Designing a minibinder against a Corynebacterium M23 family metallopeptidase

The target is an M23 family metallopeptidase from Corynebacterium.

Target sequence: MRFSTFLRSTLAALALSAFGISPAAAWVDPSTGSRQPSSVGRPADIPQQNWKPGHRGVDLRLRVGDPVLAAGDGVVAFVGSVAGTPVVAVDHAGGIRTTYQPVRSGLKLGDDVLEGQEIGALAHAPAGFSGSHVGLHWGALIAKDTYIDPLTLLEPPRIRLKPLVPDATPADAPGRRRA

Starting binder: MEESEEERRYREARRDLEAAREERRSNPAIRGMSEEEVLRIYYEILLGASEGEGIAAAARAFEEFLRELRQ

All structures and binding outcomes here are computed predictions, not laboratory measurements.

Problem: What does A29L/G48M/E51Y do to the starting binder?

Solution: It is expected to hurt. Binder A29 and G48 only graze the target, while E51 forms a salt bridge with target R42 that tyrosine cannot make. The variant cannot be placed reliably on the target, and no single change can be blamed.

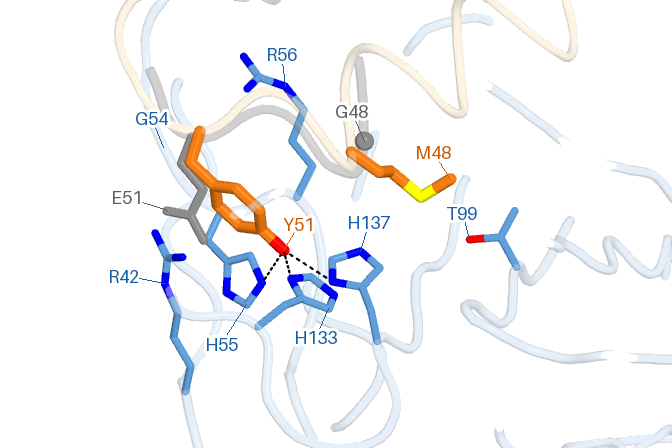
E51Y and G48M are shown with old side chains gray, new ones orange and target residues, including R42, R56 and H137, blue. Only one of the repeated predictions is pictured each time, with dashes for its possible hydrogen bonds; a bond that most other predictions lack is treated as absent in the text.

Problem: How does A19E, in the first helix, affect the starting binder?

Solution: It is predicted to boost binding greatly and is kept. The alanine has no steady contact, and the glutamate merely brushes target A83. Elsewhere, binder N27 gains a hydrogen bond to the target V79 backbone, and binder A29 meets target K108 and pairs backbones with L109. The benefit may therefore be indirect.

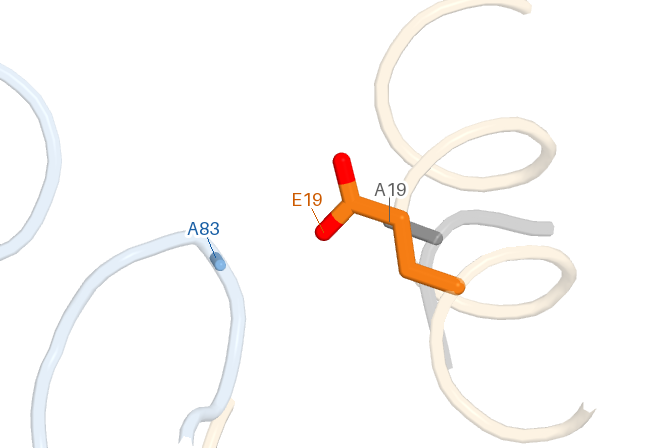
A19E is shown beside target A83.

Problem: What happens when the best design so far takes E44I in its second helix?

Solution: Predicted binding diminishes sharply. Binder E44 forms a salt bridge with target R97, rests against L141 and hydrogen-bonds through its backbone to Y147. Isoleucine cannot pair with the arginine, which may be why no reliable complex emerges.

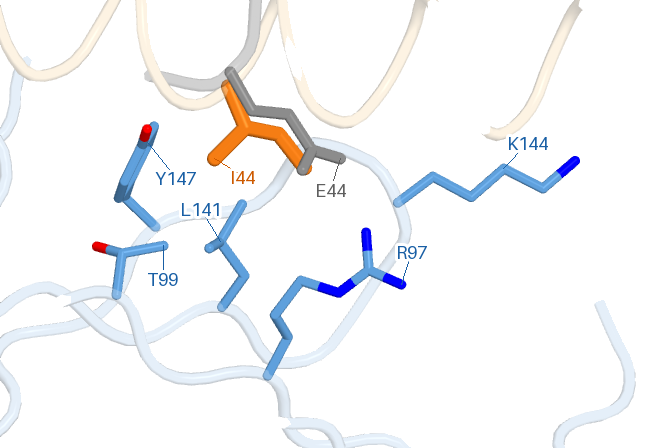
E44I is shown near target R97, L141 and Y147.

Problem: And I30K, in the loop after the first helix?

Solution: This is expected to hurt badly. Binder I30 lies against target F78, a greasy ring that lysine hardly reaches. Binder E23 also loses its hold on target S81, and binder N27 its bond to target V79, both on a target strand.

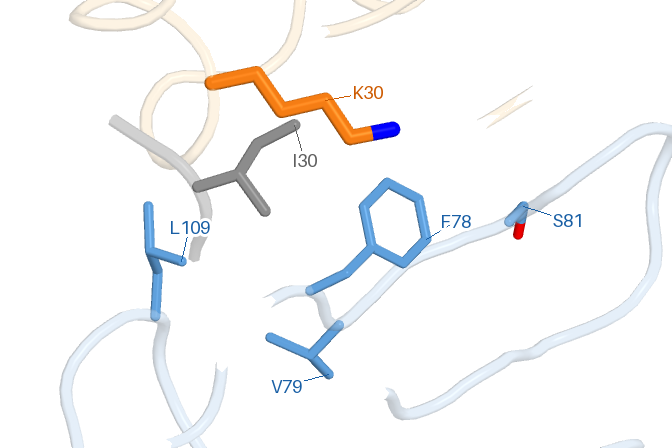
I30K is shown with target F78, V79 and S81.

Problem: What comes of G48S in the second helix?

Solution: It is expected to help and is carried forward. Glycine only skims target R56, H137 and Y147. Serine hydrogen-bonds to the R56 backbone and engages H137 through both side chain and backbone. A small hydroxyl group seems to suit this polar spot.

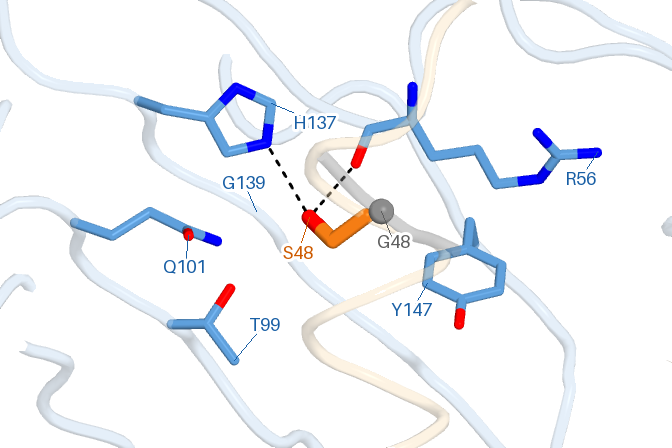
G48S is shown among target R56, H137 and Y147.

Problem: How does the neighbouring change A49G fare?

Solution: It is predicted to diminish binding greatly. Alanine lightly contacts target Q101, F129 and H137. Glycine instead makes a backbone hydrogen bond to target H133, but binder E23 and N27 lose their strand bonds. Glycine's flexibility may loosen the helix.

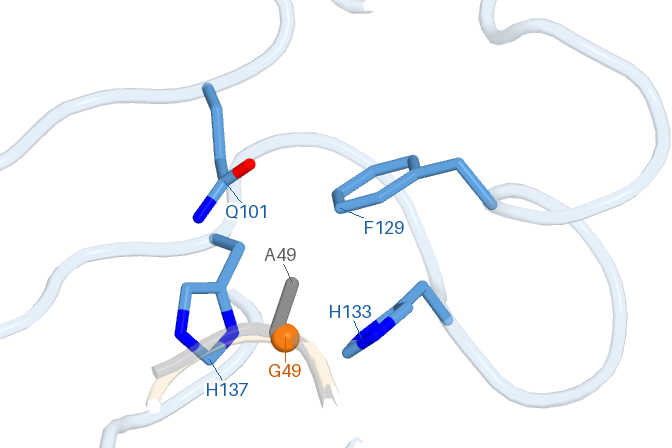
A49G is shown with target Q101, F129, H133 and H137.

Problem: What does D16I/A29Q/L47K do?

Solution: It is predicted to boost binding, and all three changes are kept. Binder I16 reaches target A83, where aspartate has no steady contact. Binder Q29 retains alanine's contacts, leans on target V79 and hydrogen-bonds to the S105 and L107 backbones. Binder K47 keeps leucine's contact with target Y147 and adds hydrogen bonds to N50 and a salt bridge with D145, despite lying against the positive R56. This trial cannot divide the credit.

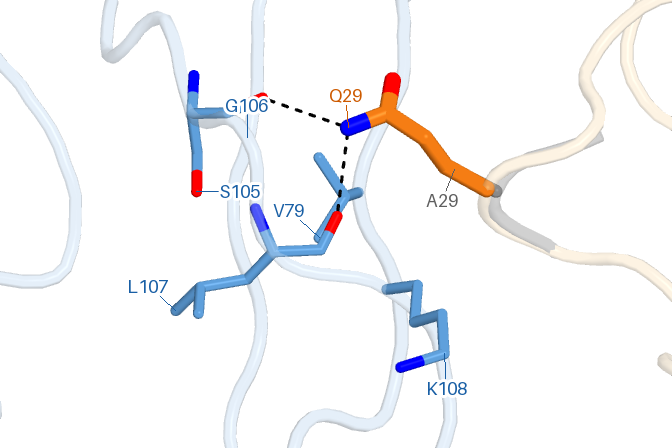
A29Q is shown beside target V79, S105, L107 and K108.

Problem: What follows from adding E23Q/N27T/M33W to the best design so far?

Solution: The set is expected to hurt severely. Binder Q23 and T27 lack their predecessors' hydrogen bonds to the target S81 and V79 backbones. In the binder loop, W33 keeps methionine's contact with target L109 but not F78, and binder Q29 loses its bonds to target S105 and L107.

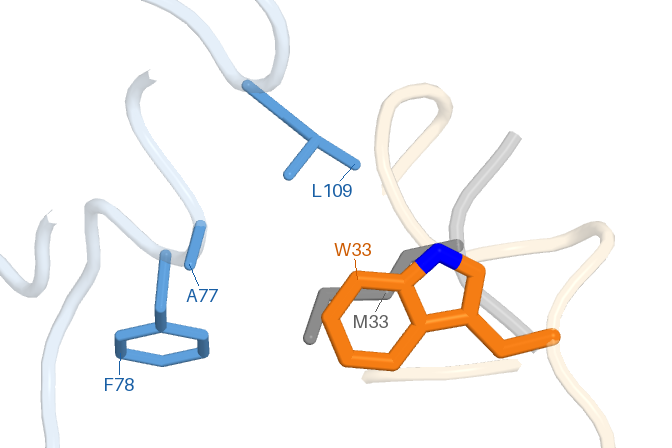
M33W is shown with target A77, F78 and L109.

Problem: How about I16W/R40W/K47T?

Solution: Together these are predicted to diminish binding. Binder W16 adds target F129 to its A83 contact, and binder W40 removes a positive charge beside target K144 while reaching D145. However, binder T47 trades lysine's contacts, including the target D145 salt bridge, for a backbone hydrogen bond to R56. The added bulk apparently does not repay the polar losses.

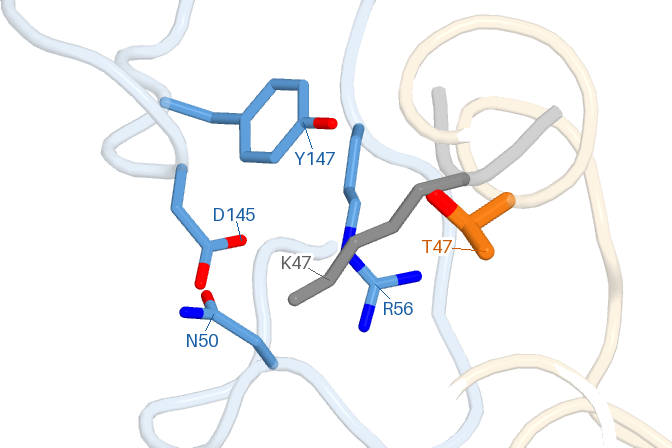
K47T is shown among target N50, R56, D145 and Y147.

Problem: What is the effect of R31M in the loop?

Solution: It is expected to hurt. Arginine only brushes target L109, and methionine has no steady partner. Binder E23 and N27 lose their strand bonds, but the local contacts do not explain why.

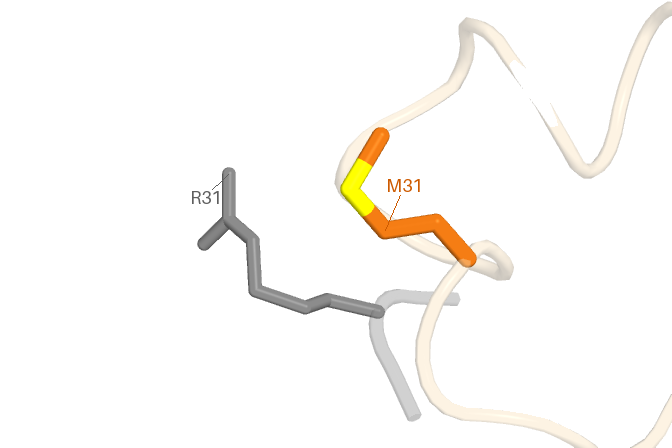
R31M is shown with the old binder laid onto the new pose and no target residue close enough to draw.

Problem: What does reversing a charge with K47E do?

Solution: A large drop in binding is predicted. Glutamate forms a salt bridge with target R56 and hydrogen-bonds to the G54 and R56 backbones, but the binder sits differently and gives up target N50, D145 and Y147. Lysine's partners seem to outweigh its repulsion from R56.

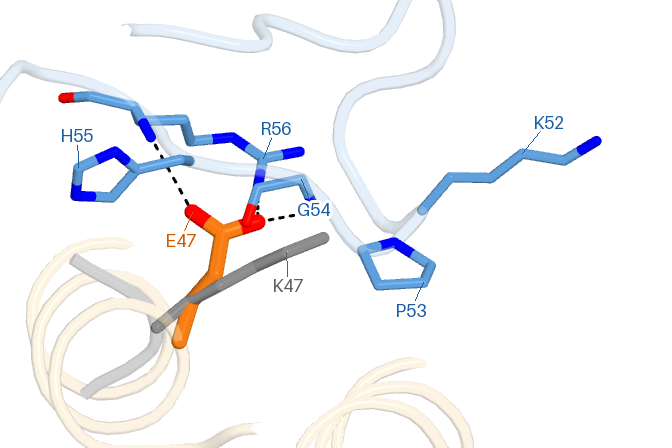
K47E is shown near target G54, H55 and R56, with the old binder laid onto the new pose.

Problem: How does I30T fare?

Solution: It is expected to hurt greatly. Threonine still contacts target F78, yet binder E23 and N27 lose their strand bonds. Taken with I30K, this suggests that the loop needs a sizeable nonpolar side chain here.

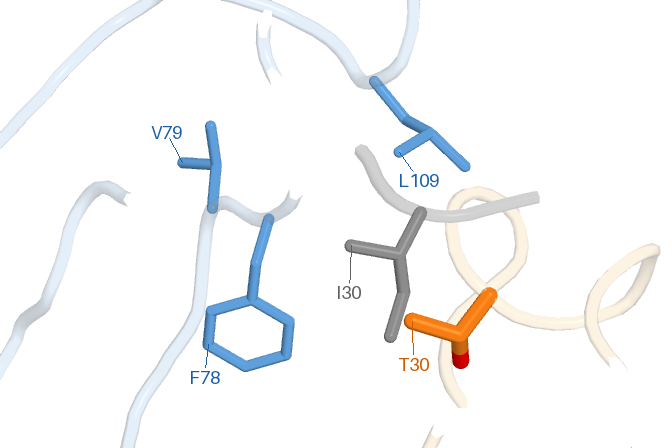
I30T is shown with target F78, V79 and L109.

Problem: And E44D?

Solution: It is predicted to diminish binding sharply. Aspartate keeps glutamate's contacts with target R97, L141 and Y147, but the strand bonds of binder E23 and N27 disappear. Perhaps the shorter side chain pulls the binder out of position, so reach matters as well as charge.

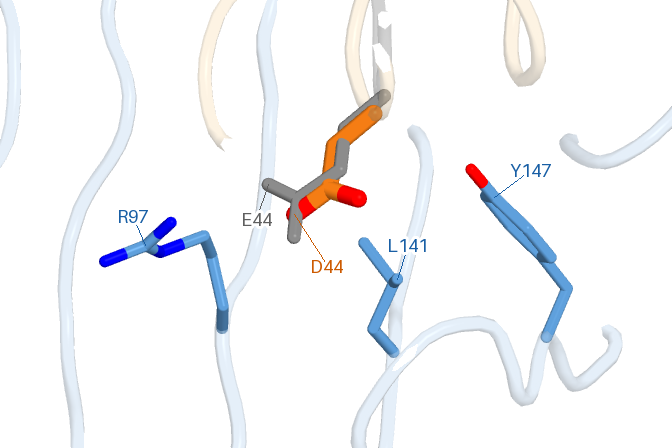
E44D is shown with target R97, L141 and Y147.

Problem: What comes of Q29N?

Solution: This change is expected to hurt. Asparagine stays against target K108 but loses V79 and the hydrogen bonds to S105, L107 and L109. Glutamine's extra carbon probably lets its amide reach the target backbone.

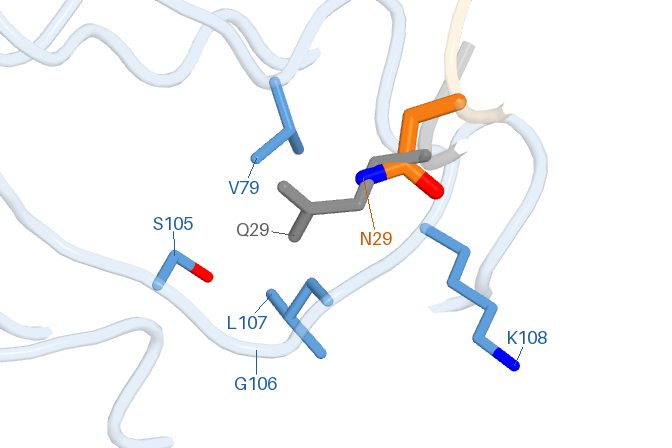
Q29N is shown beside target V79, S105, L107 and K108.

Problem: What happens with I16Y/Y42H/S48W?

Solution: Binding is predicted to diminish greatly. Binder Y16 gains target F129, while binder H42 gains target F78 but loses tyrosine's hydrogen bond to the S81 backbone. Binder W48 still bonds to target R56 and H137 and spreads across T99, Q101 and Y147, among others. Meanwhile, binder E44 and K47 lose hydrogen bonds to target Y147 and the N50 side chain, respectively, possibly through crowding.

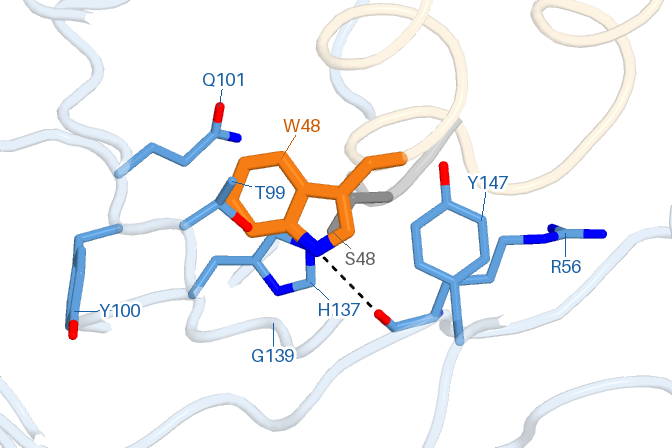
S48W is shown among target R56, T99, H137 and Y147.

Problem: What does I41F do in the second helix?

Solution: It is expected to hurt badly. Phenylalanine keeps isoleucine's contacts with target F78 and R97 and adds A89, but binder E23 and N27 lose their strand bonds. The larger ring may alter how the binder seats.

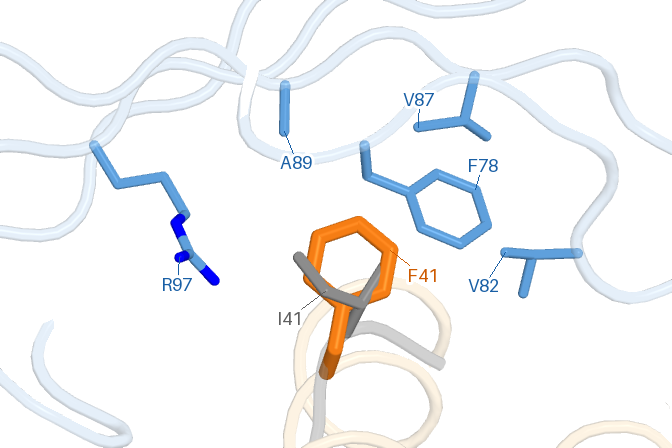
I41F is shown with target F78, A89 and R97.

Problem: How does E23R/I41L/E51V compare with the best design so far?

Solution: It is predicted to diminish binding. Binder R23 only grazes target S81, binder L41 keeps target F78 but not R97, and binder V51 touches target R42 and H55 without glutamate's salt bridge. New contacts between the first helix and target F129 apparently do not compensate.

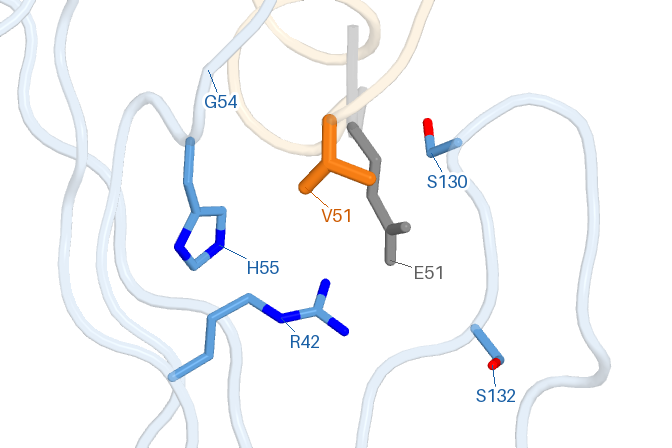
E51V is shown near target R42, G54 and H55.

Problem: What is the effect of R31Y?

Solution: It is expected to hurt greatly. Tyrosine loses arginine's faint contact with target L109, the binder shifts, and its E23 and N27 strand bonds break. As with R31M, the direct contacts do not account for the result.

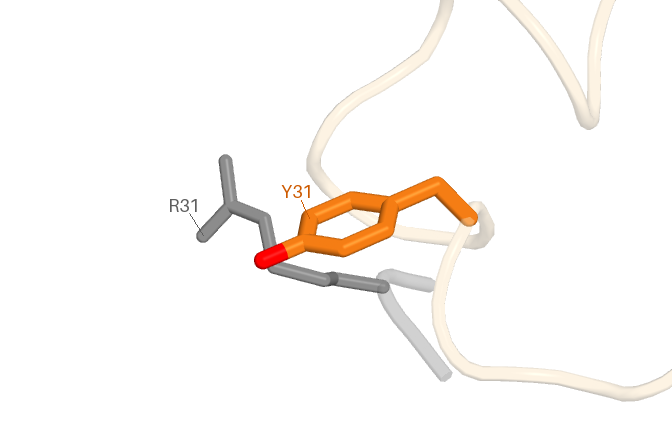
R31Y is shown with the old binder laid onto the new pose and no target residue close enough to draw.

The best design overall carries D16I/A19E/A29Q/L47K/G48S and is predicted to bind far better than the start.

Final binder: MEESEEERRYREARRILEEAREERRSNPQIRGMSEEEVLRIYYEILKSASEGEGIAAAARAFEEFLRELRQ

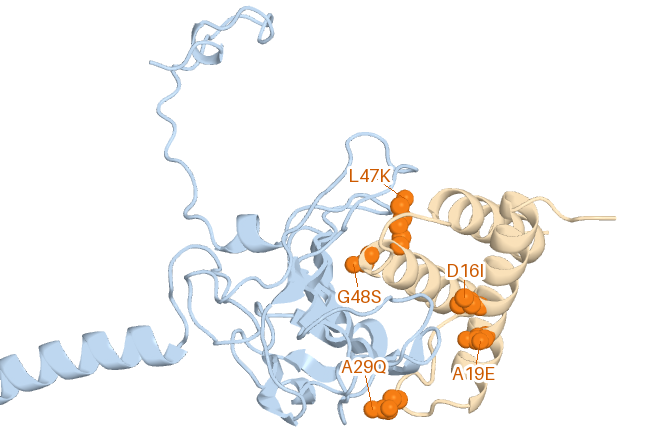
The final complex is shown with the target pale blue, the binder pale orange and side chains that differ from the start as orange spheres.

The predictions favor a binder that surrounds a nonpolar patch with well-placed polar contacts. Binder I30, M33, I41, Y42 and I45 cover the patch at target F78, V82 and V87, with isoleucine preferred at 30 and 41. Binder E23 and N27 hydrogen-bond to the target backbone at S81 and V79, links that many poorer variants lose, and binder position 29 favors an amide with glutamine's reach.

Along the second helix, the predictions favor glutamate at 44 for target R97, lysine at 47 for target N50 and D145, and a small, polar serine at 48 for target R56 and H137. Just beyond, binder E51 pairs with target R42, though it is never changed alone. Binder E19 and R31 are favored despite scant direct contact.

They disfavor shortening binder Q29 or E44, removing the charge at 44 or reversing it at 47, and placing a polar residue at 30, phenylalanine at 41 or glycine at 49. Bulk that adds contacts at the expense of existing hydrogen bonds is also expected to hurt.